# Side-chain replacements in a minibinder against a bacterial asparaginase

The target was a bacterial asparaginase: MAKRQIALISTGGTIEKTYDELSGVLHNRVSVLDVMLASLQLEGIDIVRVPLLNKDSLDMSDDDHRLIAETAGSMARAHAGVVIVHGTDTLAVTGETTVELLGTPRVPVVLCGAMRPYVMRNTDAVQNLTEALLAVQLVAPGVYVAMHNQVLRFPGVVKDRERGIFVRSAK

The starting minibinder was: SELESEIVVKFFELADKPGISDEEAAKILLKEFNEKQRKIFKRILKLLIKQNPFYEPLEKFLN

In silico complex, binder last:
């Protein structure tokens, strides 16, 4: 069967962060996201990389959140799904902005991030990326976050900062 | 717009192909695009360069 094309938009955050020492040694020859993707057996899909920006999510402006949402909308028009790699602190802002701008996209748009970077022994980065890449193929059209064995649909998602996970808002 | 979305998609799909750099992708598309498409594409390139230093080498195509 023909492979499904999944757009993977990278925006920065812990999920793709390298430590300064590791970056210096590698001279940015290989991105952490490429290393994680190479470790996965992704049968039936091809990834189209969209290196959009590389910011700590706390440094993102309203214009940055809108740019991410607009780019996701553009990629969703031509791909079977969209995954957005994003810092967790303002991930929910981007998710809500995406629903506001796109409504229900024609294919799933799934955000994911990580609380611990790839180089840490107990990283959640590979887990969360794997879950997002699977969820984007299974969920109905809509905007979601997929992390920590959960898939939550926007709108109405917030970060529980004490637990370091996403939850439904108390509305 | 639909035309802007098509141009964004074309750039990232082409730039992601093995053996094609961002610079080569931009050259190819600038030759293929008509005047209207080139105008939109240059605006998109300007935004990318502003947002991500990775794209600074593409500034030469903004003339």
């Amino acid at each position: 069967m023909a492979k499904r094309q999944i757009a993977l938009i990278s925006t920065g955050g812990t999920i793709e962060k390298t430590y300064d020492e590791l970056s210096g040694v590698l001279h940015n020859r290989v991105s952490v996201l490429d290393v994680m993707l190479a470790s996965l057996q992704l049968e039936g899909i091809d990834i189209v990389r969209v290196p959009l920006l590389n910011k700590d999510s706390l440094d993102m402006s309203d214009d940055d959140h809108r740019l991410i949402a607009e780019t996701a909308g553009s990629m969703a028009r031509a791909h079977a799904g969209v995954v957005i790699v994003h810092g967790t602190d303002t991930l929910a802002v981007t998710g809500e902005t995406t629903v506001e701008l796109l409504g229900t996209p024609r294919v799933p748009v799934v955000l994911c991030g990580a609380m611990r970077p790839y180089v840490m022994r107990n990283t959640d980065a590979v887990q969360n990326l794997t879950e997002a890449l699977l969820a984007v193929q299974l969920v109905a059209p809509g905007v979601y976050v997929a992390m920590h064995n959960q898939v939550l649909r926007f709108p109405g998602v917030v970060k529980d900062r004490e637990r370091g996970i996403f939850v439904r808002s108390a509305k | 717009s639909e035309l802007e979305s098509e141009i964004v998609v074309k750039f990232f799909e082409l730039a992601d192909k093995p053996g094609i750099s961002d610079e080569e992708a931009a050259k190819i598309l600038l030759k293929e695009f008509n005047e209207k498409q080139r105008k939109i594409f240059k605006r998109i390139l300007k935004l990318l360069i502003k947002q991500n230093p990775f794209y600074e080498p593409l500034e030469k195509f903004l003339n």

All structures and binding changes described here were predicted by computation, and none was observed experimentally.

## Asp16Glu

With Asp16Glu in the binder, binding was predicted to weaken. In the starting design, the first baseline, Asp16 on helix 1 lay against target Val48 and Arg49 and hydrogen-bonded to the Arg49 backbone. The variant could not be placed reliably. Since the charge was unchanged, the extra methylene probably spoiled a close fit.

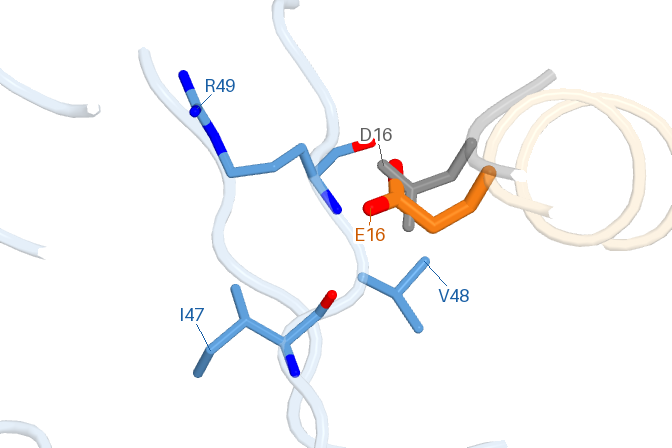
Asp16Glu, with the old side chain in gray, the new one in orange, and target Ile47, Val48 and Arg49 in blue. These views use one predicted model apiece and draw its polar contacts as dashes; only those that persist from model to model count as bonds in the text.

## Phe12Val

The Phe12Val variant had a much lower computed affinity than the baseline. Phe12, on helix 1, rested on target Val50 and Pro51, and without it no convincing complex emerged. Valine is also hydrophobic, but was presumably too short to cover that surface.

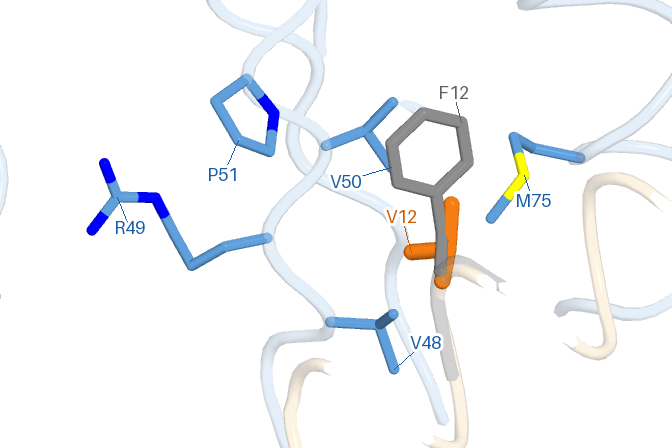
Phe12Val, superimposed on the baseline pose, with target Val50, Pro51 and Met75.

## Ser5Arg

In the presence of Ser5Arg, modelled binding appeared greatly diminished. Ser5, early in helix 1, sat against target Ser74 and hydrogen-bonded to it. The variant's position on the target was uncertain, but a long cation may have been both crowded here and repelled by target Arg77.

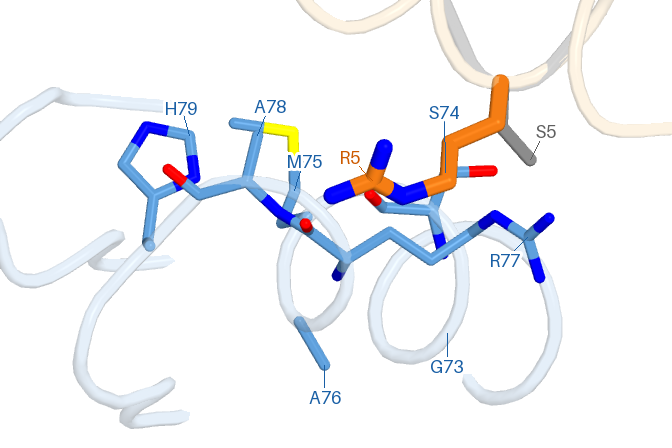
Ser5Arg, laid over the baseline pose, with target Ser74, Arg77 and their neighbours.

## Leu47Arg

Leu47Arg was predicted to be highly beneficial for binding. Leu47, on helix 3, had made no consistent contact with the target, whereas arginine lay along target Leu67 and formed a salt bridge with target Glu70. An aliphatic stem with a charged tip seemed well suited to a hydrophobic residue beside an acid. This variant became the baseline.

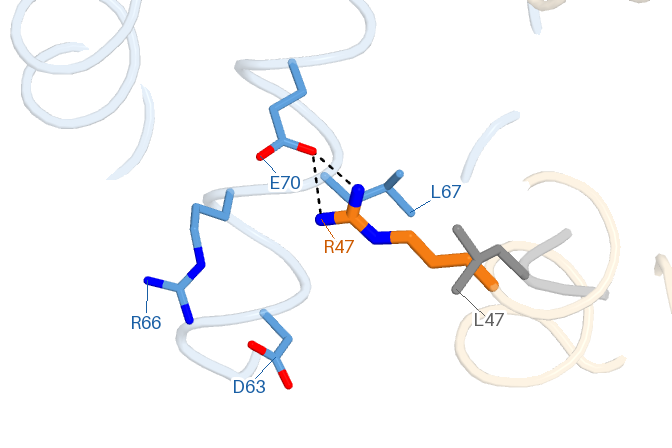
Leu47Arg with target Asp63, Arg66, Leu67 and Glu70.

## Ser5Val

Introduced into the new baseline, Ser5Val severely compromised the predicted affinity. It removed the hydroxyl that had bonded to target Ser74, and no dependable binding mode was found. Valine is fairly small, so polarity probably mattered here as well as size.

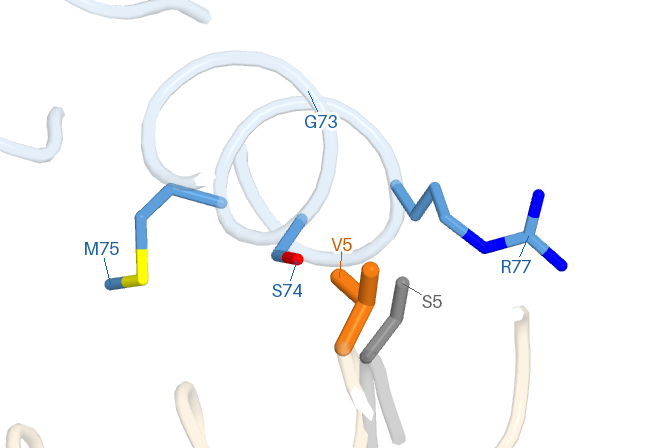
Ser5Val, superimposed on the baseline pose, with target Ser74, Met75 and Arg77.

## Arg47Lys

With Arg47Lys, binding was expected to stay about the same. Lysine preserved both the contact with target Leu67 and the salt bridge to target Glu70, although binder Glu13 no longer packed against target His79. Either long, positive side chain apparently served, and the baseline kept arginine.

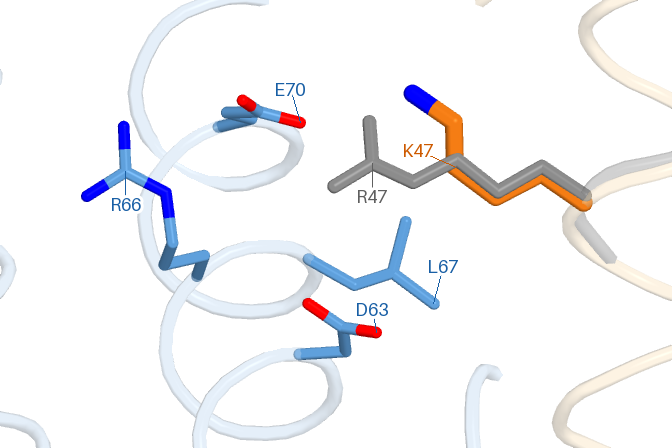
Arg47Lys with target Asp63, Arg66, Leu67 and Glu70.

## Arg47Trp

The Arg47Trp variant fell far below the baseline in computed affinity. Its docking was unresolved, but tryptophan has no charge with which to replace the salt bridge to target Glu70. As with the original leucine, hydrophobic bulk near target Leu67 seemed insufficient.

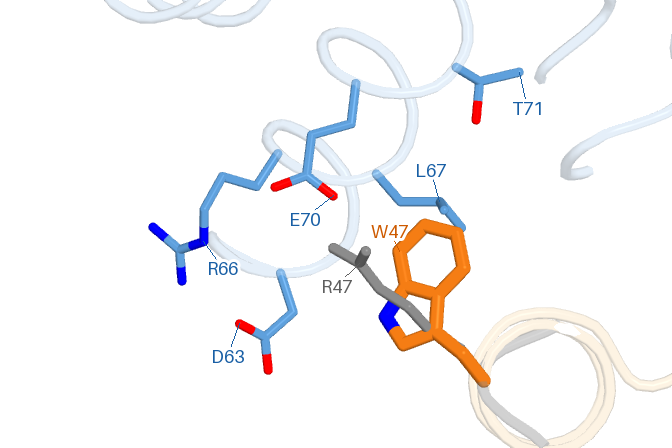
Arg47Trp, laid over the baseline pose, with target Asp63, Leu67 and Glu70.

## Asn52Leu

With Asn52Leu present, predicted binding dropped sharply. Binder Asn52, in the loop after helix 3, had hydrogen-bonded to the backbone of target Leu52 and touched target Leu53. The variant found no well-defined position. Leucine is similar in size, which pointed to the missing amide as the likely cause.

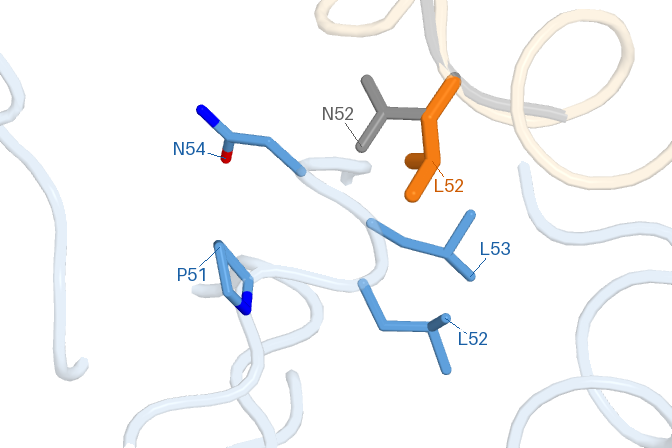
Binder Asn52Leu, superimposed on the baseline pose, with target Pro51, Leu52, Leu53 and Asn54.

## Glu13Leu

Glu13Leu was modelled as strongly detrimental to binding. Glu13, on helix 1, had leaned on target His79 and hydrogen-bonded to it. Leucine cannot offer the imidazole a polar partner, which may explain why no trustworthy complex was obtained.

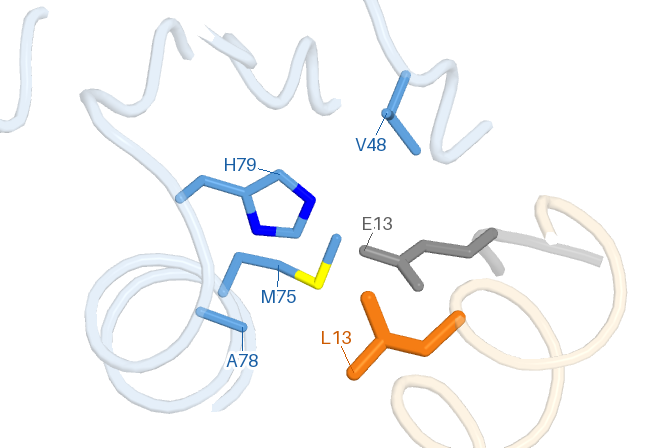
Glu13Leu with target Val48, Met75, Ala78 and His79.

## Gln51His

Introducing Gln51His greatly improved the predicted affinity. Gln51, on helix 3, had touched only target Leu67. Histidine kept that contact, also reached target Leu53, Asp63 and Asp64, and hydrogen-bonded to both aspartates. Its ring plausibly gave the leucines a flat surface while presenting its nitrogens to the acids. His51 joined Arg47 in the baseline.

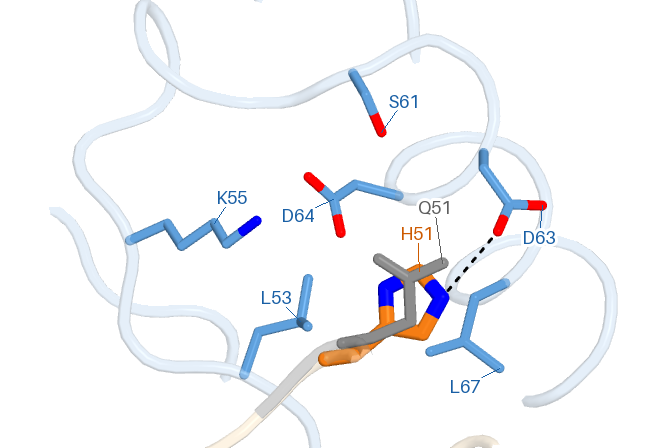
Gln51His with target Leu53, Asp63, Asp64 and Leu67.

## Ser5Asp

With Ser5Asp, binding was predicted to change little. Aspartate retained serine's packing and hydrogen bond with target Ser74, and added packing and a salt bridge with target Arg77. That fitted a preference for short, polar side chains, although the contacts did not explain why the added bridge brought no gain. Serine stayed.

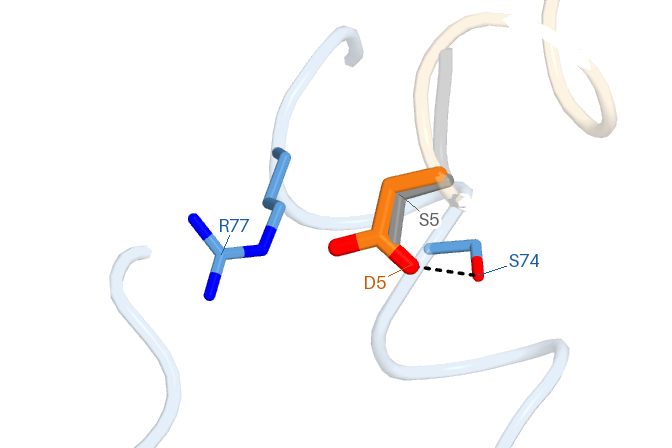
Ser5Asp with target Ser74 and Arg77.

## Ile20Val

The Ile20Val variant had a computed affinity similar to the baseline's. Neither side chain at this loop position engaged the target persistently, so losing a methylene presumably mattered little. Binder Glu2 gained some packing against target Arg77, without evident benefit. The replacement was not carried forward.

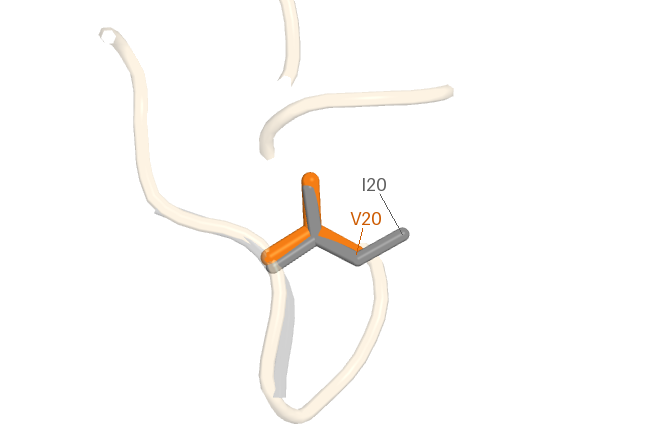
Ile20Val, with no target residue near enough to be drawn.

## Phe54Arg

In the presence of Phe54Arg, modelled binding appeared enhanced. Phe54, on helix 4, had only grazed target Arg29. Arginine instead settled against target Pro51, and binder Asn52 gained a hydrogen bond to that proline's backbone. No salt bridge appeared, so the benefit may have come from a closer local fit. Arg54 entered the baseline.

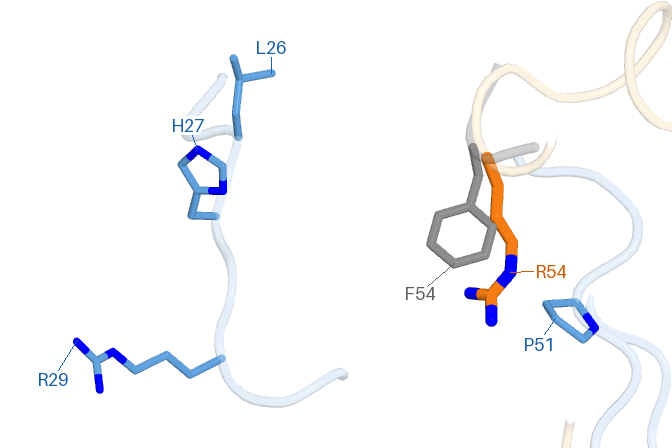
Phe54Arg with target Leu26, His27, Arg29 and Pro51.

## Val9Pro

Val9Pro was predicted to be detrimental relative to that baseline. Proline kept valine's contacts with target Met75 and Ala78 and also touched target Ser74, but binder Ser5 lost its hydrogen bond to Ser74. Lacking a backbone NH, proline may have distorted helix 1 enough to shift the serine.

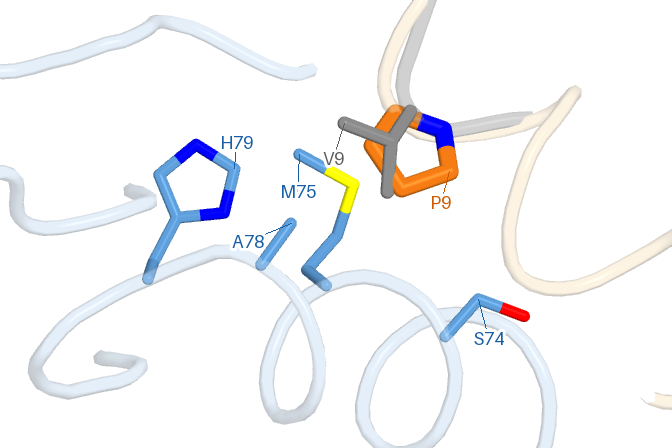
Val9Pro with target Ser74, Met75, Ala78 and His79.

## Val8Arg

Introduced into the binder, Val8Arg conserved the expected affinity. Val8, on helix 1, had rested against target Ser74. Arginine did too, while hydrogen-bonding to it and reaching target Thr71, and binder Val9 also came into contact with Ser74. The cost of ordering a flexible side chain may have offset these gains. Valine was retained.

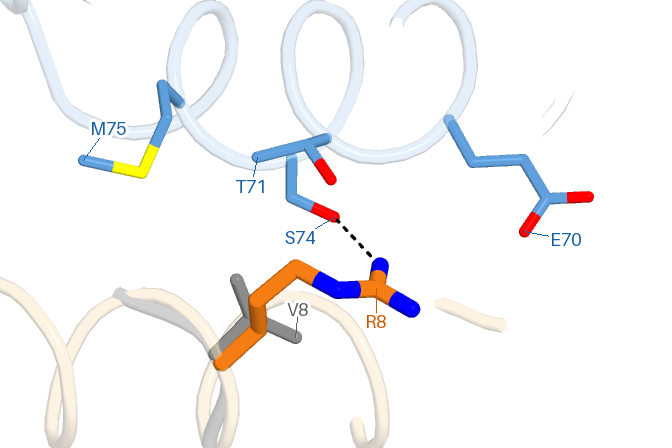
Val8Arg with target Glu70, Thr71, Ser74 and Met75.

## Asp16Tyr

With Asp16Tyr, binding was expected to weaken. Tyrosine still lay against target Val48 and Arg49, but the hydrogen bond to the Arg49 backbone was gone. Together with Asp16Glu, this suggested that the site needed an acceptor at just the reach of aspartate.

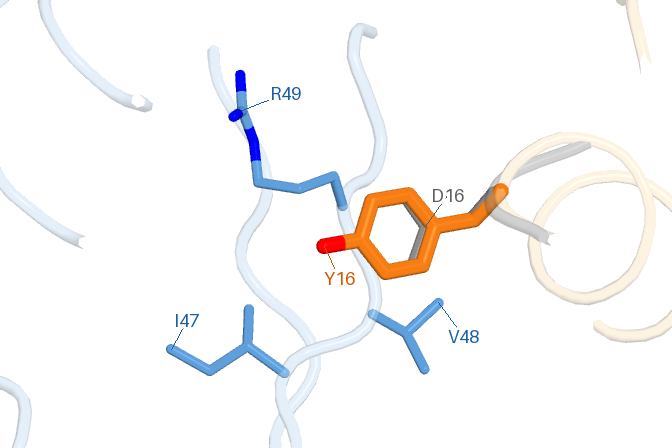
Asp16Tyr with target Ile47, Val48 and Arg49.

## Ser5Asp alongside Arg54

Tried on the baseline that now carried Arg54, Ser5Asp again gave a similar predicted affinity. Aspartate once more kept the hydrogen bond to target Ser74 and formed a salt bridge with target Arg77. Desolvating the charges perhaps cost as much as pairing them returned, and serine remained.

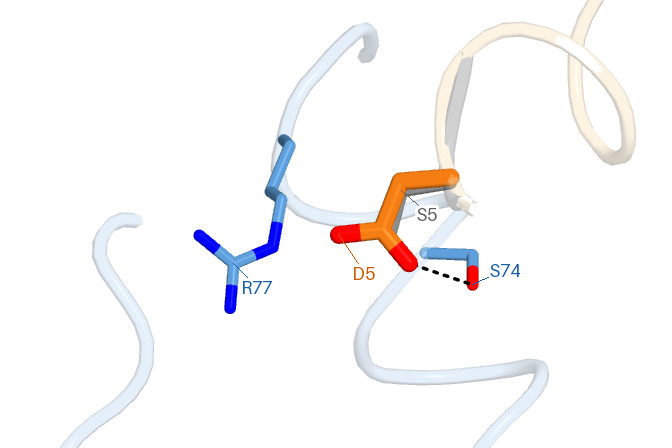
Ser5Asp in the Arg54 baseline, with target Ser74 and Arg77.

## The final design and what the target favors

The best design carried Leu47Arg, Gln51His and Phe54Arg, and was predicted to bind far better than the start.

Its sequence was: SELESEIVVKFFELADKPGISDEEAAKILLKEFNEKQRKIFKRILKRLIKHNPRYEPLEKFLN

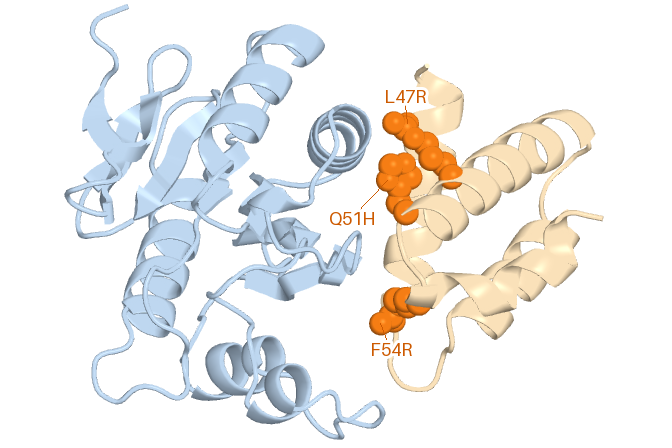
The final complex, with the target in pale blue, the binder in pale orange, and the side chains from Leu47Arg, Gln51His and Phe54Arg as orange spheres.

The largest predicted gains came where binder helix 3 met target Leu67 and the acids around it, Asp63, Asp64 and Glu70. Here the predictions favored side chains that both pack and make polar bonds: a long cation, arginine or lysine, at position 47, and histidine at 51. Further along the binder, they favored asparagine at 52 and arginine at 54, beside Tyr55, all engaging target Pro51 or its neighbouring backbone.

On binder helix 1, the predictions favored a short polar residue at 5, valine over proline at 9, the phenylalanine ring at 12, glutamate at 13 to pair with target His79, and aspartate at 16 to reach the target Arg49 backbone. Binder positions 8 and 20 tolerated the replacements tried.

The predictions argued against hydrophobic replacements for the polar side chains at binder positions 5, 13, 47 and 52, as well as arginine at 5, a small residue at 12 and longer ones at 16. Extra contacts alone, as with Asp5 and Arg8, did not ensure better predicted binding.